The surface this binder covers runs along the helices of a four helix bundle protein from Psychroflexus. It is a largely hydrophobic strip, with a phenylalanine near one end, a tyrosine on a loop at the other, and several polar side chains in between.

Target sequence: MLEKELKKKIRFLYIALGSNTEIETQLIIAKNLKYLTGNQFQDLEKHNQLIGKQLINLIRHFENKNKG

The starting design is an 88-residue helical minibinder: SSPSLAYAIVYAIAAYGLRKNPGEAKKIAKLIDDDDIVFKKLKKLLVKELKEFGMSKKEIKEMKKQFKEAFKNPLMRLMLKILVKVNA

Folding the sequences together gives this model.
């Protein structure tokens, strides 16, 4: 039961990481369509990149617990 | 629980839910300047996706709190609105 809950969280985090990657592309599209100023794009891109790094670290953390 | 991690989950689930529900994304996009409606519709979509992922009631309550905080931040609100527009 605990192992199934942990695997579910890991699967959820991988979906979030995939969405994080897709959001990078969506931000570029939004900039090109002029939904964003250059400064707004830079701020959102930096924030999304930070989030991606944190998701990777969290996935690694839970994967280590799952192997234990 | 880091605020950056909570924002990551909020944005990822919103993007995922909007992509899965392009009709809903189009409805929200038509009302994009009505922050109350955008908030309510995105929250409903977020909760639906969290339930489908099997999140507990406690985890969903926490994510709703984090979504509310994200939506108060102008830059984070802009991010959510961009996700609506691109998936519409």
């Amino acid at each position: 039961m605990l192992e199934k809950e942990l695997k579910k969280k890991i699967r959820f985090l991988y979906i979030a990481l995939g969405s994080n990657t897709e959001i990078e592309t969506q931000l570029i599209i939004a900039k090109n369509l002029k939904y964003l100023t250059g400064n707004q794009f830079q701020d959102l891109e930096k924030h999304n990149q930070l989030i991606g790094k944190q998701l990777i670290n969290l996935i690694r953390h839970f994967e280590n617990k799952n192997k234990g | 629980s880091s605020p950056s991690l909570a924002y990551a989950i909020v944005y990822a689930i919103a993007a995922y839910g909007l992509r899965k529900n392009p009709g809903e994304a189009k409805k929200i996009a038509k009302l994009i300047d009505d922050d109350d409606i955008v908030f309510k519709k995105l929250k409903k979509l977020l909760v639906k996706e969290l339930k489908e992922f099997g999140m507990s009631k406690k985890e969903i309550k926490e994510m709703k709190k984090q979504f509310k905080e994200a939506f108060k931040n102008p830059l984070m609100r802009l991010m959510l609105k961009i996700l609506v527009k691109v998936n519409a």

Binder helix 1 lies across target F12, A16, I23 and I51, helix 3 also meets target F12, and helix 5 reaches from target H47 to Y35. All structures and outcomes here are computed predictions, plausible but not checked by experiment. Each variant is built on the best design so far, called the template.

## Variant 1: M76Q

With M76Q, interaction with the target is predicted to be disfavoured. Binder M76 rests against target H47, and with glutamine there the complex has no reliable pose. The more polar side chain may cover the histidine ring less well.

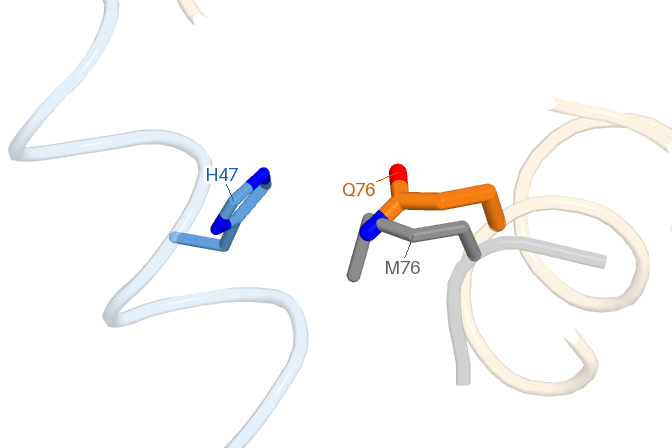
M76Q beside target H47, with the old side chain gray, the new one orange and the target blue. Each close-up shows one of several predicted models, with close polar atoms joined by dashes; the text goes by what most predictions agree on, which may be fewer bonds.

## Variant 2: A12L

Following A12L, the binder is expected to bind much more strongly. The alanine touches target A16 and makes a backbone hydrogen bond to target S19. Leucine keeps both and adds packing against target S19 and N20, probably filling space that a methyl group leaves empty. This becomes the template.

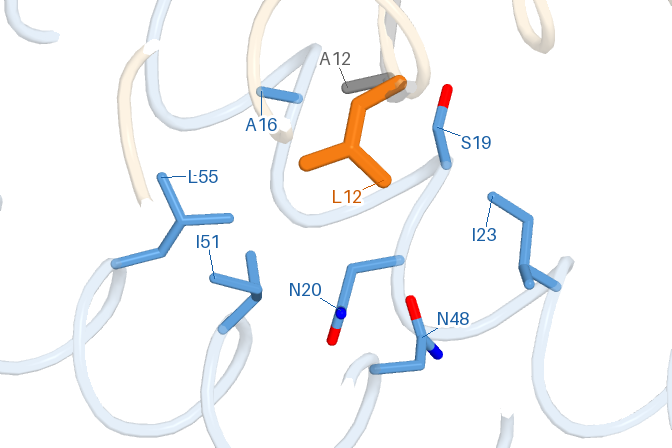
A12L among target residues including A16, S19 and N20.

## Variant 3: I13F/Y16K

After I13F/Y16K, the binder shows a predicted gain in affinity. The broader ring at binder position 13 keeps target F12 and A16 and reaches target I15, which K16 touches as the tyrosine did. Binder R19 also gains hydrogen bonds to target S19 and Q26. Either substitution could be responsible, and both carry forward.

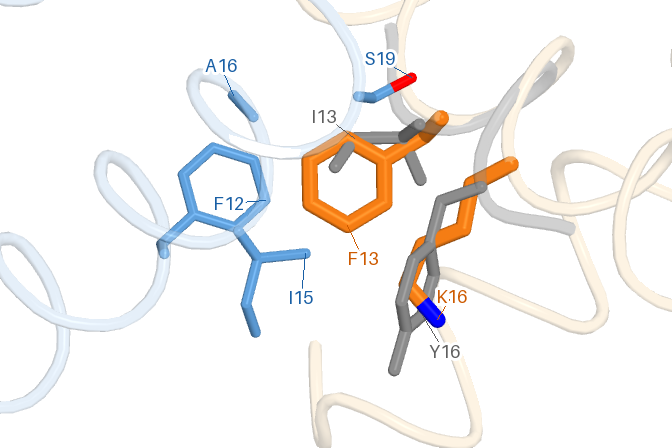
I13F/Y16K with target F12, I15, A16 and S19.

## Variant 4: Y11R/L50S

Computed against the template, Y11R/L50S is strongly negative for binding. Binder Y11 lies against target I23 and H47. Arginine trades the histidine contact for hydrogen bonds to target N20 and N48, and the pose shifts. Serine loses binder L50's faint contact with target F12. New hydrogen bonds do not guarantee a better design.

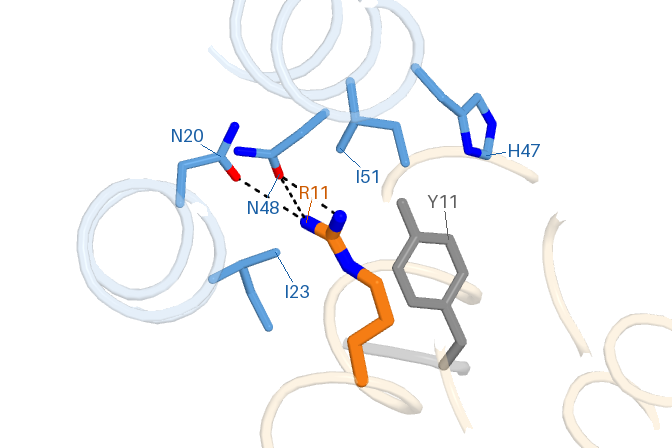
Y11R with target N20, I23, H47, N48 and I51.

## Variant 5: I32L

Under I32L, the modelled interaction is essentially unaffected. Neither side chain at this binder loop position makes lasting contact with the target, and the template stays.

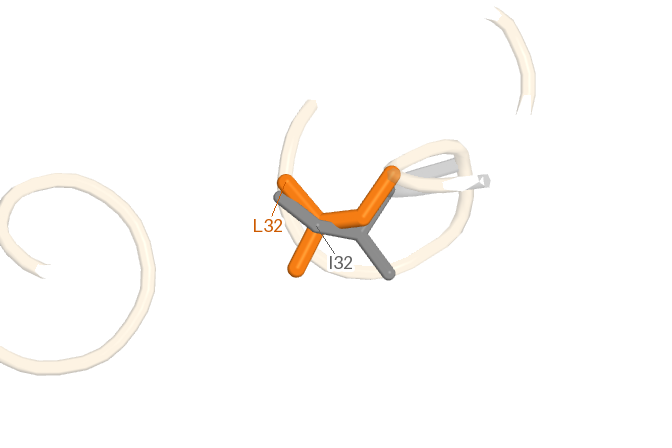
I32L, with no target residue close enough to draw.

## Variant 6: F53L/M63G

Following F53L/M63G, the binder is predicted to bind about as strongly as before. Binder F53 spans target K8, R11, F12 and I15, while leucine reaches only target F12. Glycine removes binder M63's contact with that same ring. The contacts do not explain why these losses cost so little. Neither substitution is kept.

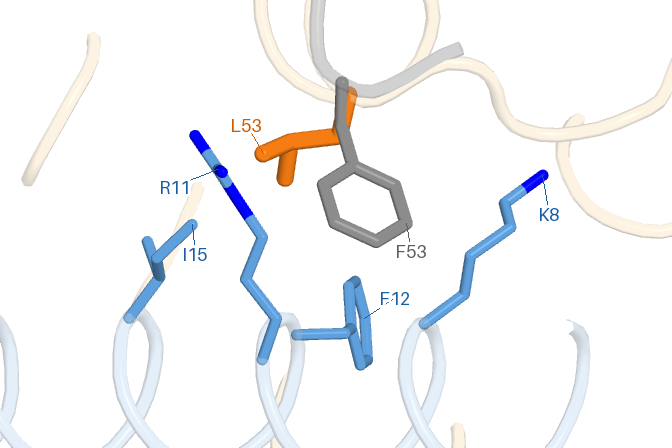
F53L with target K8, R11, F12 and I15.

## Variant 7: I9M/L83Y

After I9M/L83Y, expect a large loss in affinity. Binder position 9 keeps target F12 but swaps target L55 for L13, while Y83 meets target I23 and Q26 just as leucine did. Binder R19 loses its hydrogen bond to target S19. Either new shape might disturb the fit.

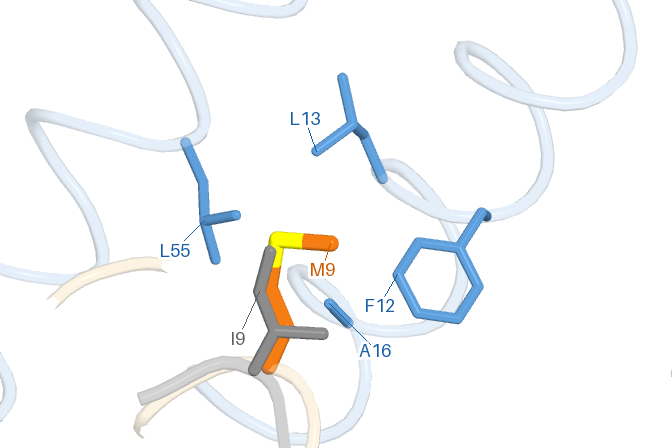
I9M with target F12, L13, A16 and L55.

## Variant 8: A15V/L75F

The computed outcome of A15V/L75F is strongly negative for binding. In binder helix 5, F75 adds target D43 and H47 to leucine's contact with target L44. Binder V15 still touches target I23, but binder Y11 loses target H47 and binder R19 loses target S19. The branched valine may be crowding helix 1.

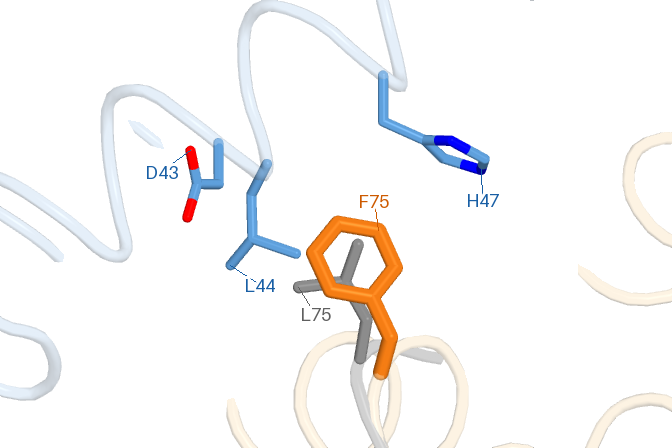
L75F with target D43, L44 and H47.

## Variant 9: A8N/G54Q

With A8N/G54Q, interaction is predicted to be heavily disfavoured. In the template, binder A8 sits against target I51 and the backbone of binder G54 hydrogen bonds to target K8. The variant cannot be placed with confidence. Asparagine may be too large and polar for its site, or the loop may need glycine's flexibility.

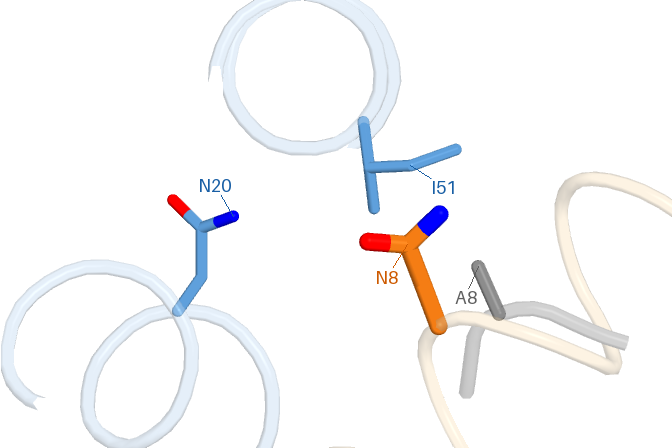
A8N laid onto the template's pose, with target N20 and I51.

## Variant 10: A15T/V86L

Following A15T/V86L, modelled binding is much weaker. Binder T15 keeps target I23 and adds a hydrogen bond to target S19, while L86 retains valine's partners, target Q26, A30 and Y35. As with A15V, binder Y11 loses target H47, hinting that position 15 has little room, though neither substitution there is tested alone.

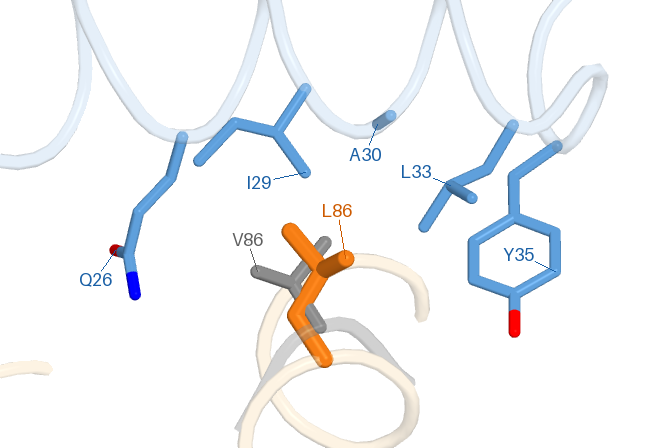
V86L with target Q26, I29, A30, L33 and Y35.

## Variant 11: S4A/L75F

After S4A/L75F, predicted affinity is about level with the template, which stays. Binder position 4 goes from grazing target Q54 to grazing target I51, and F75 again spreads from target L44 onto D43 and H47. Phenylalanine appears tolerable here, which points toward A15V as the problem in variant 8.

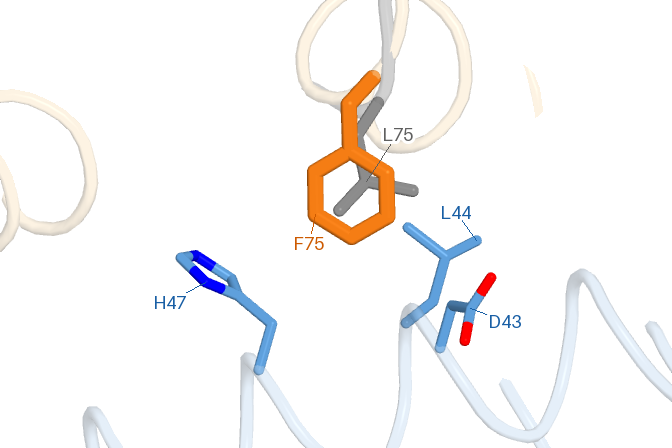
L75F beside target D43, L44 and H47.

## Variant 12: N87S

Computed against the template, N87S is roughly flat for binding. Asparagine and serine at this end of binder helix 5 both hydrogen bond to target Q26, so either seems to serve. The template keeps N87.

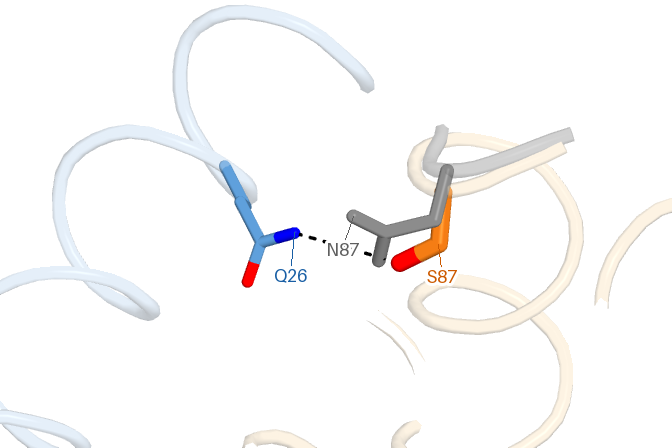
N87S beside target Q26.

## Variant 13: L12A/F13I

Under L12A/F13I, interaction is expected to be disfavoured. Restoring these starting residues removes binder position 12's packing against target S19 and N20, and position 13's against target I15. The backbone hydrogen bond survives, suggesting that side-chain bulk is what this pair adds.

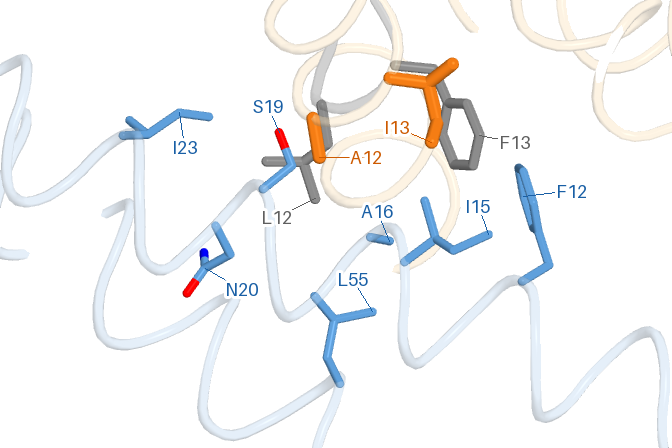
L12A/F13I with target residues including F12, I15, A16, S19 and N20.

## Variant 14: L50K/L75F

Following L50K/L75F, the binder is predicted to bind far more weakly. Binder F75 makes its familiar wider contacts, K50 only brushes target F12 as leucine did, and binder M79 loses target I23. Since L75F is tolerated in variant 11, suspicion falls on L50K. Both variants with a polar residue there fare badly, so the leucine may support the binder's own fold.

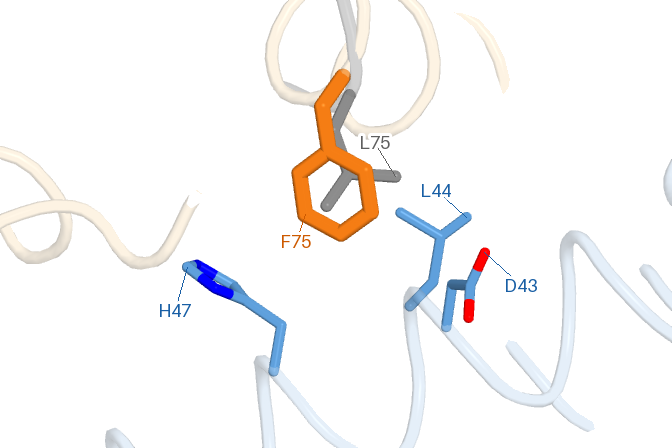
L75F against target D43, L44 and H47.

## Variant 15: L5Y/K85L

After L5Y/K85L, the binder shows a large computed loss in affinity. In the template, binder L5 meets target Q54 and L55, and binder K85 lies against target Y35. The variant has no dependable pose, so contacts cannot tell us which change matters.

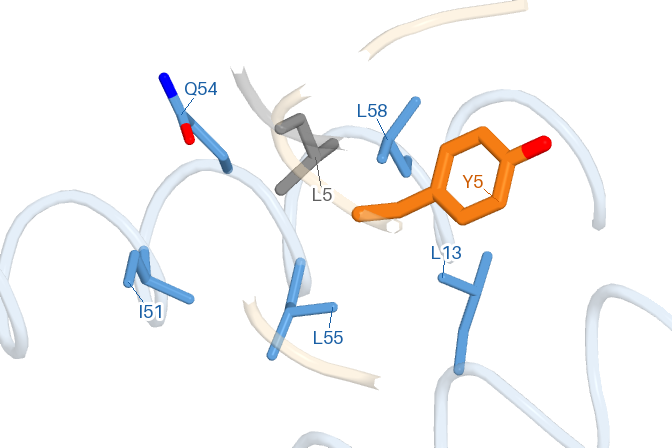
L5Y with target L13, I51, Q54, L55 and L58.

## Variant 16: K85L/N87Y

The modelled outcome of K85L/N87Y is strongly negative for binding. Binder position 85 loses target Y35, and position 87 gives up its hydrogen bond to target Q26 to skim target L50 and I51, implying a different pose. K85L features in two large setbacks, but never alone.

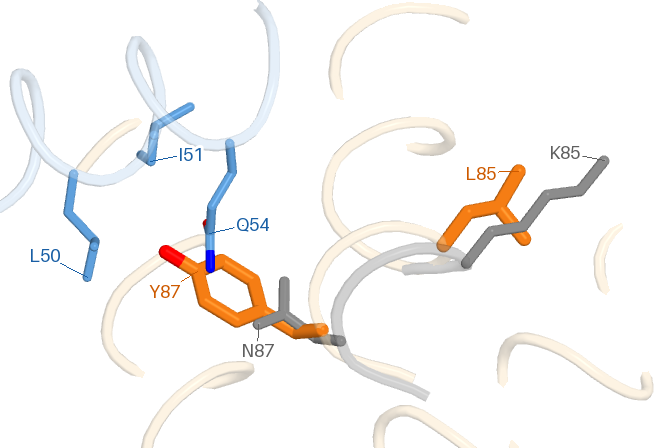
K85L/N87Y with the old binder laid onto the new pose, near target L50, I51 and Q54.

## Variant 17: S4E/Y7Q

With S4E/Y7Q, interaction is predicted to be favoured. Binder E4 grazes target I51 where serine grazed target Q54, and neither residue at position 7 holds a target contact. Binder Y11 and A15 even lose their packing against target I23, so the contacts do not explain the gain. The new residues may stabilize helix 1, and both are kept.

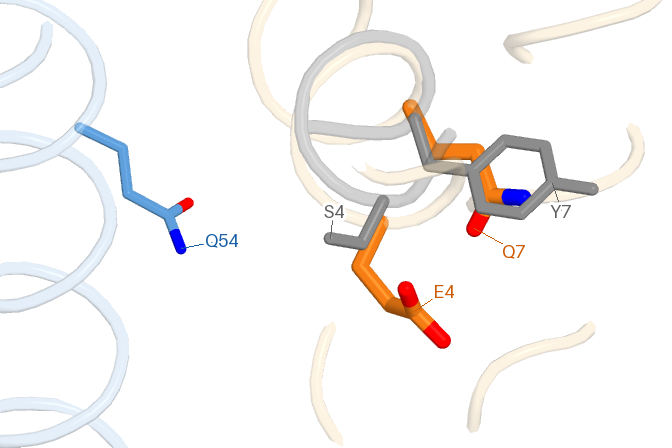
S4E/Y7Q near target Q54.

## What this target wants

The best design carries S4E/Y7Q/A12L/I13F/Y16K. Its interface is confidently modelled, and it is predicted to bind far better than the start.

Final sequence: SSPELAQAIVYLFAAKGLRKNPGEAKKIAKLIDDDDIVFKKLKKLLVKELKEFGMSKKEIKEMKKQFKEAFKNPLMRLMLKILVKVNA

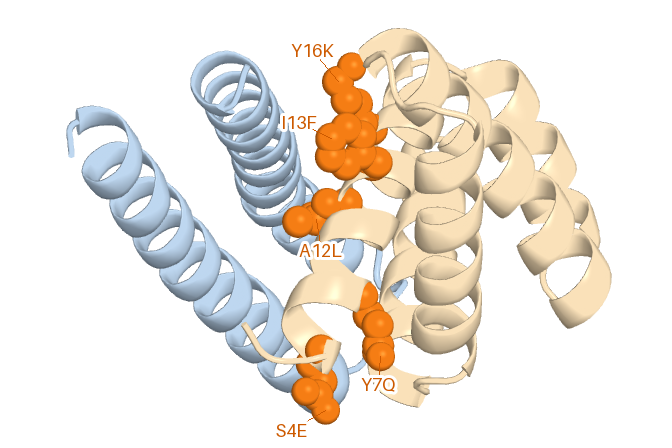
The final complex, with the target pale blue, the binder pale orange and side chains that differ from the start as orange spheres.

The predictions favor hydrophobic bulk in the middle of binder helix 1. The clearest case is leucine at 12, over target A16, S19 and N20. Phenylalanine at 13, introduced together with K16, covers target F12 and I15. Around them, the favored design keeps aliphatic L5 and I9, small A8 and A15, Y11 against target H47, and R19 hydrogen bonding to target S19 and Q26, with polar E4 and Q7 at the edge.

On binder helix 5, the predictions favor methionine over glutamine at 76. Hydrophobic residues at 75, 78, 79, 82, 83 and 86 cover the rest of the strip, alongside K85 and a small hydrogen-bonding residue at 87.

The cautions come mostly from paired substitutions and are less certain: avoid branched residues at binder position 15, polar ones at 50 and leucine at 85, and be wary of enlarging A8 or G54. Extra contacts alone do not ensure better predicted binding.